Nanobody variants against ribonuclease VapC

The target is ribonuclease VapC: MILVDTSAWIEWLIGSPTGEKLSEHLPEQGEWLVPTMVQLELAKWLTREVGEDKADQVIAFTQVCHVVPLDTEIALAAAESCREHKLATADAIIFATARAQGAMLLTCDAHFEGLPGVTLIEKIRA

The starting nanobody, numbered sequentially along its chain: QVQLVESGGGMVQPGGSLRLSCAASGFTDSLYAFSWVRRAPGKGPEWVSTISGNGLFTSYAESVEGRFTISRDNAKNTLYLQMNSLKPEDTALYYCAKNKLGPLMPEYDYWGQGTQVTVSS

All structures and changes in binding described here are predictions, not measurements.

1. What does p.Leu56Ser in the binder's CDR2 do to the starting design? It is expected to reduce affinity sharply, so the starting design remains the current lead. Binder Leu56 rests against the ring of Phe61 on a target helix, whereas the serine variant cannot be placed on the target with confidence. Serine is short and polar, and is probably a poor substitute for leucine on this hydrophobic surface.

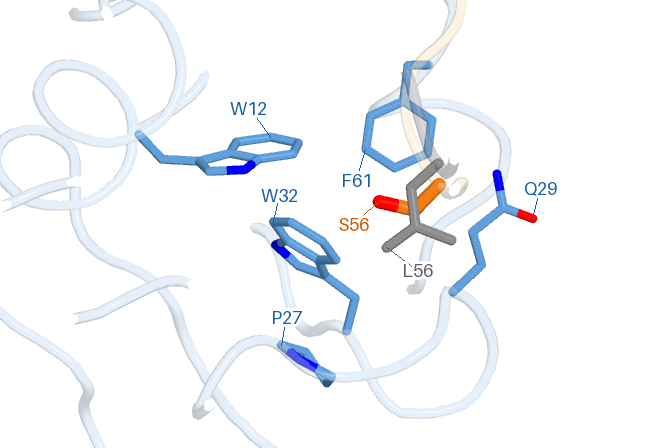
The p.Leu56Ser site, with the old side chain in gray, the new one in orange, and target residues Trp12, Pro27, Gln29, Trp32 and Phe61 in blue. Throughout, dashed lines are the polar contacts of just the one model drawn; some don't hold up in repeat predictions, and the text doesn't count them.

2. How does p.Phe57Tyr, at the next CDR2 position, fare? The variant is predicted to bind far worse than the current lead and is set aside. Binder Phe57 sits among target Trp12, Val58 and Phe61, and with tyrosine there is no reliable model of the complex. Tyrosine adds only a hydroxyl group, which suggests that this nonpolar patch lacks either the room or a hydrogen-bonding partner for it.

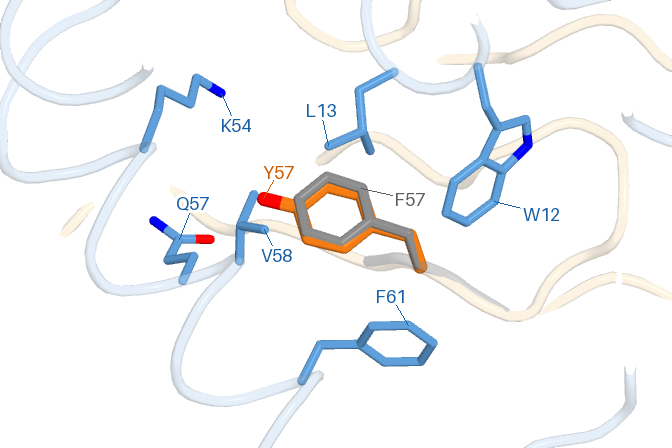
The p.Phe57Tyr variant laid onto the earlier design's pose, with target Trp12, Leu13, Lys54, Gln57, Val58 and Phe61.

3. What happens when p.Leu56Gly removes that CDR2 side chain altogether? Predicted affinity is lower, and the current lead is unchanged. Glycine has nothing to replace the leucine's contact with target Phe61, and the binder's placement becomes uncertain. Both mutations at this position point to a need for hydrophobic bulk, though the contacts do not explain why glycine costs less than serine.

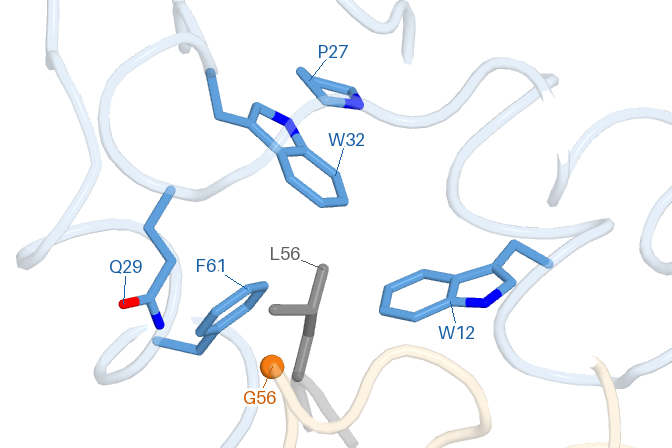
The p.Leu56Gly site beside target Trp12, Pro27, Gln29, Trp32 and Phe61.

4. What comes of changing CDR1 and CDR3 together with p.Phe34Met + p.Pro106Asp? The pair is predicted to destabilize the complex severely and is not kept. Neither binder Phe34 nor Pro106 has a steady contact with the target in the current lead, and the variant gives no dependable binding geometry. The contacts therefore offer no explanation, and this variant alone cannot show which mutation is responsible.

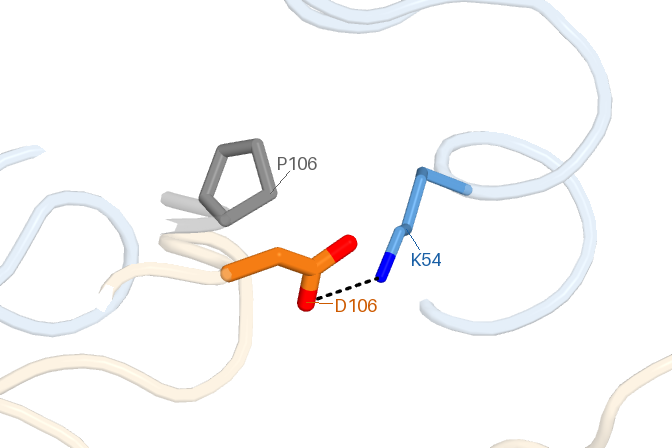
The p.Pro106Asp mutation of the double variant, shown with target Lys54.

5. How does the complex respond to p.Asn54Met in CDR2? The mutation is predicted to be harmful, so asparagine stays. Binder Asn54 only grazes target Trp12 and Leu26. Methionine might seem a match for these hydrophobic neighbors, but the variant has no trustworthy placement. The longer side chain may fit poorly, or asparagine may help shape the CDR2 turn.

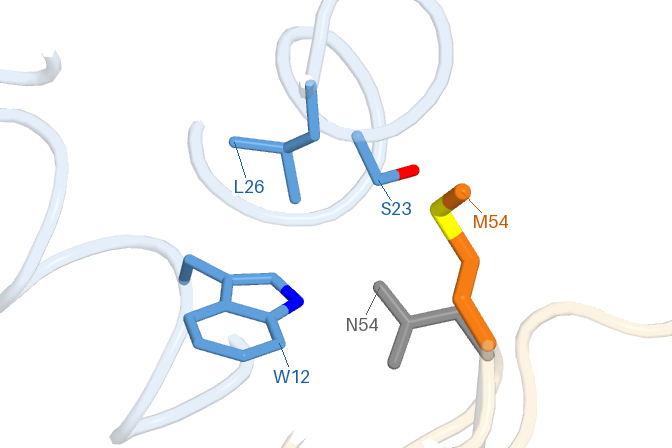
The p.Asn54Met site with target Trp12, Ser23 and Leu26.

6. What does p.Pro106Asp do on its own? It is expected to enhance affinity greatly, and this variant becomes the current lead. Where proline has no lasting contact, binder Asp106 in CDR3 forms a salt bridge with Lys54 on a target helix. This pairing of opposite charges is the likely source of the gain. The result also implicates p.Phe34Met in the loss seen in variant 4, perhaps because Phe34 supports the nanobody's own fold.

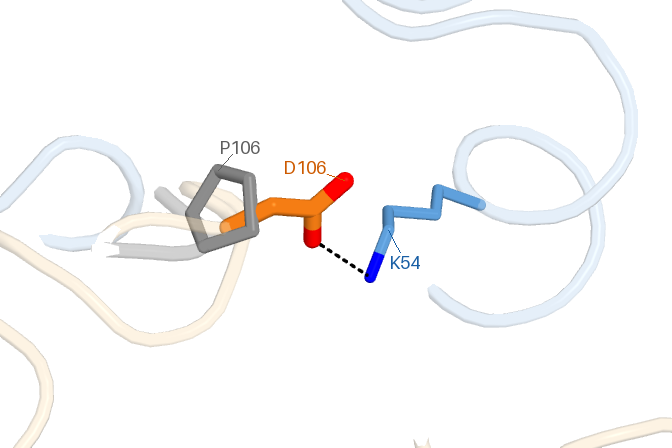
The single mutation p.Pro106Asp, shown with target Lys54.

7. With Asp106 in place, what is the effect of another CDR3 aspartate, p.Leu104Asp? Predicted affinity is far lower, and the mutation is dropped. In the current lead, binder Leu104 makes a backbone-to-backbone hydrogen bond with target Leu13, while its side chain nestles among target Leu13, Val50, Lys54 and Val58. The aspartate variant cannot be positioned reliably. Even with a lysine nearby, burying a charge in these largely hydrophobic surroundings is probably costly.

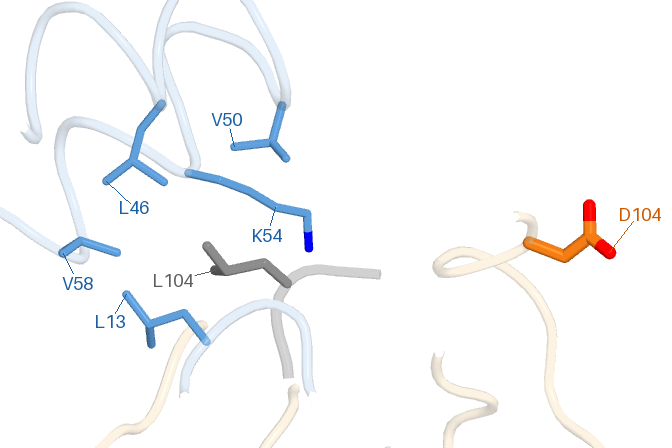
The p.Leu104Asp variant laid onto the earlier design's pose, with target Leu13, Leu46, Val50, Lys54 and Val58.

8. What follows from p.Phe57Val, which puts a smaller hydrophobic residue in CDR2? The variant is predicted to bind much worse, so phenylalanine is retained. Binder Phe57 touches target Trp12, Leu13, Val58 and Phe61 in the current lead, and with valine the modelled arrangement is uncertain. Valine is probably too short to span this patch. Taken with the tyrosine result, this suggests that both size and a wholly nonpolar ring matter.

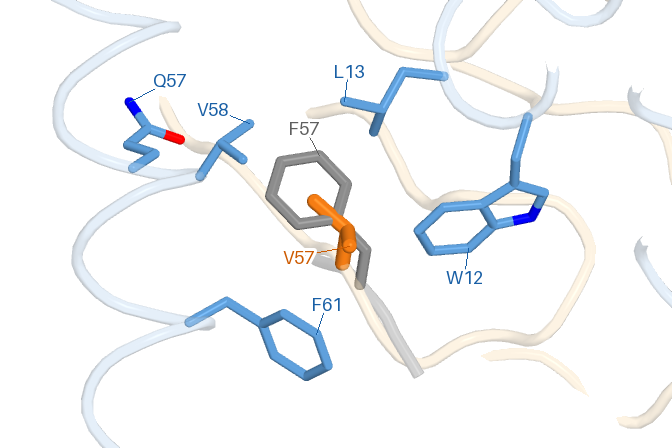
The p.Phe57Val site among target Trp12, Leu13, Gln57, Val58 and Phe61.

9. What if p.Asp106Ile swaps the CDR3 charge for a hydrophobic side chain? This is predicted to be very harmful, and Asp106 stays. Binder Ile106 loses the salt bridge to target Lys54 and finds no steady contact in its place. Elsewhere, binder Ser30 gains a hydrogen bond to target Glu20, while binder Leu56 loses its contact with target Phe61. Both isoleucine and proline fall well behind aspartate, which supports the idea that the charge is what counts here.

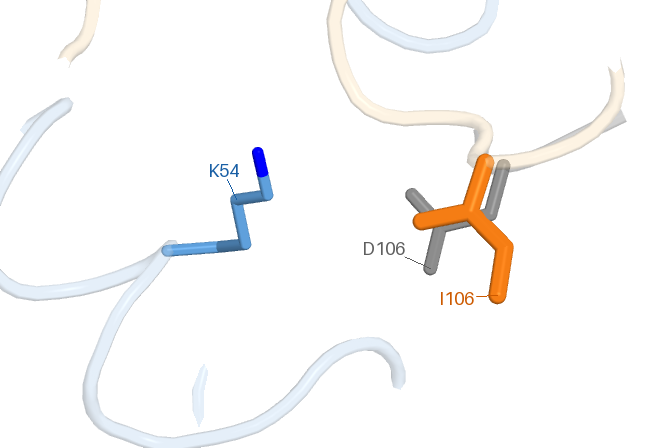
The p.Asp106Ile site with target Lys54.

10. How does an aromatic ring in CDR3, introduced by p.Leu104Phe, affect the complex? It is predicted to destabilize it strongly, leaving the current lead as it is. Binder Leu104 fits against target Leu13, Val50, Lys54 and Val58, but no convincing placement emerges with phenylalanine. The ring may crowd this site and disturb the backbone hydrogen bond to target Leu13. Alongside the aspartate result, this implies that the position needs leucine's shape as well as its hydrophobicity.

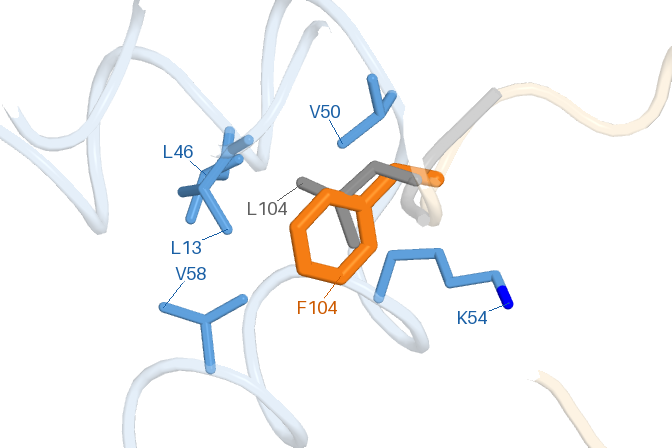
The p.Leu104Phe site among target Leu13, Leu46, Val50, Lys54 and Val58.

11. What is the outcome of p.Tyr32Arg in CDR1? The mutation is predicted to stabilize the complex and joins Asp106 in the current lead. Binder Tyr32 only brushes Glu20 on a target helix, whereas Arg32 forms a salt bridge with it. A long, positively charged side chain plausibly suits this acidic residue better than a neutral ring does. Binder Leu56 also gains a contact with target Gln29, which may contribute.

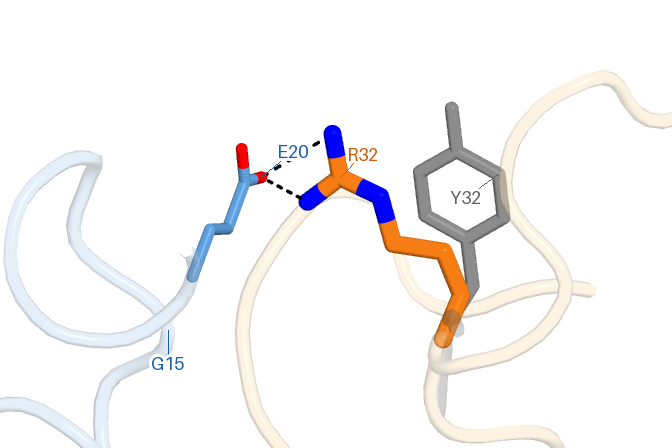
The p.Tyr32Arg site with target Gly15 and Glu20.

12. What happens when p.Ser52Tyr + p.Ser59Glu replaces two CDR2 serines? The combination is expected to reduce affinity greatly and is not carried forward. Binder Ser52 makes only slight contact with target Trp12, as binder Ser59 does with target Gln57, and the double variant cannot be modelled on the target with confidence. Larger side chains may crowd the interface around binder Phe57, but the effects of the two mutations cannot be separated.

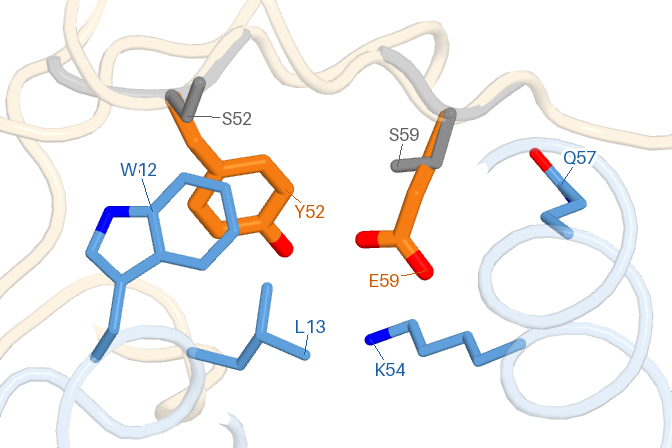
The p.Ser52Tyr + p.Ser59Glu variant laid onto the earlier design's pose, with target Trp12, Leu13, Lys54 and Gln57.

13. How does p.Leu101Phe in CDR3 compare with the current lead? It is predicted to be harmless, with affinity about the same, and is not adopted. Leucine and phenylalanine both just skim Ile14 and Gly15 of the target. The position seems to have room for a ring without gaining anything from it.

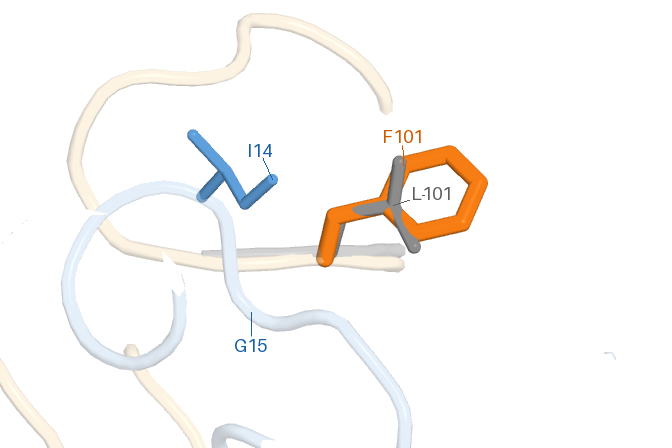
The p.Leu101Phe site beside target Ile14 and Gly15.

14. What does p.Leu31Lys + p.Leu101Tyr, spanning CDR1 and CDR3, do? Predicted affinity is higher, and both mutations enter the current lead. Binder Leu31 lightly touches target Ser23, while Lys31 has no steady contact. Binder Tyr101 grazes target Ile14 and Gly15 much as leucine does, so the contacts do not account for the gain. More polar residues may suit these peripheral positions, but neither mutation can be credited alone.

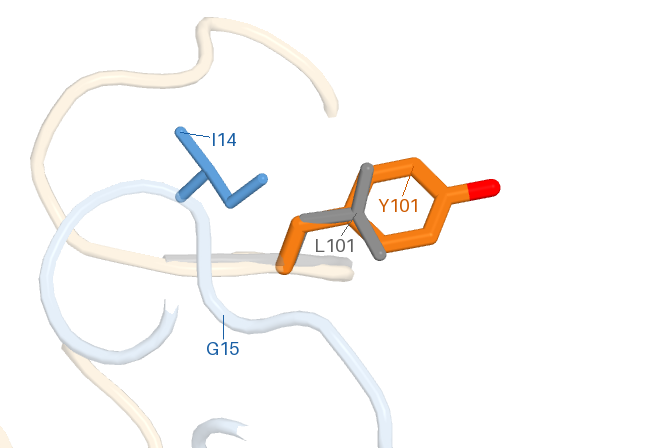
The p.Leu101Tyr mutation of the double variant, beside target Ile14 and Gly15.

15. What about p.Tyr101Asp at the same CDR3 position? The variant is predicted to bind far worse, so Tyr101 is kept. Tyrosine makes only glancing contact with target Ile14 and Gly15, yet with aspartate the binder's placement is unreliable. Leucine, phenylalanine and tyrosine are all accommodated, which suggests a preference for a large, uncharged residue. A short acidic one may unsettle the adjoining stretch of CDR3, where binder Gly102 hydrogen-bonds to the backbone of target Ile14.

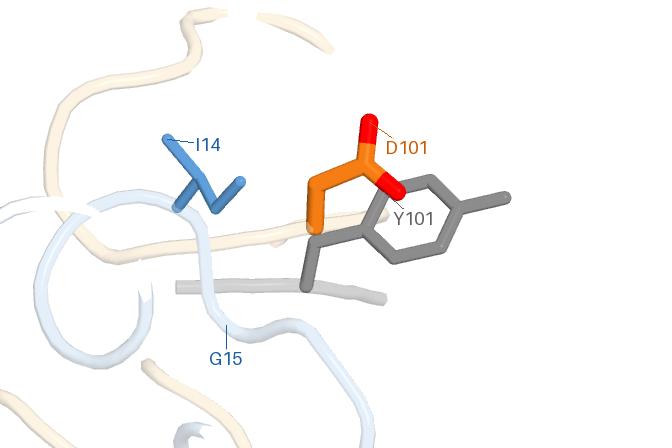
The p.Tyr101Asp site beside target Ile14 and Gly15.

The best design overall is variant 14, which differs from the start by p.Leu31Lys + p.Tyr32Arg + p.Leu101Tyr + p.Pro106Asp. It is predicted to bind far better than the starting nanobody, and its interface is modelled with confidence.

Its sequence is: QVQLVESGGGMVQPGGSLRLSCAASGFTDSKRAFSWVRRAPGKGPEWVSTISGNGLFTSYAESVEGRFTISRDNAKNTLYLQMNSLKPEDTALYYCAKNKYGPLMDEYDYWGQGTQVTVSS

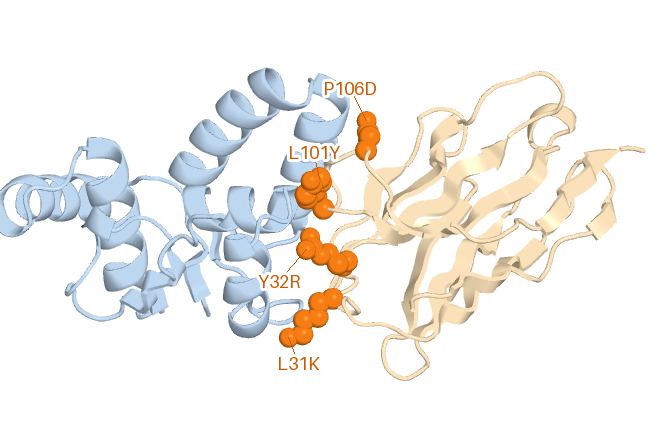
The whole final complex, with the target in pale blue, the binder in pale orange and the side chains that differ from the start as orange spheres.

Against VapC, the predictions favor a closely fitted hydrophobic center. In the final model, binder Leu56 lies against target Gln29, Trp32 and Phe61, binder Phe57 against target Leu13, Gln57, Val58 and Phe61, and binder Leu104 against target Leu13, Lys54 and Val58. Binder Pro103 and Met105 add contacts with target Leu13 and Ile14, respectively. The backbones of binder Tyr60, Gly102 and Leu104 form hydrogen bonds to target Gln57, Ile14 and Leu13, in that order.

Around this center, the predictions favor complementary charges: binder Asp106 for target Lys54, and binder Arg32 for target Glu20. They also favor a large, uncharged residue at binder position 101, with Tyr101 and Lys31 supported as a pair. On the binder, they argue against shrinking Leu56, shrinking Phe57 or adding a hydroxyl to it, putting an acid or a ring at 104, and putting an acid at 101. They likewise favor keeping binder Phe34 and Asn54 and not enlarging Ser52 and Ser59 together, even though these residues make little or no contact with the target.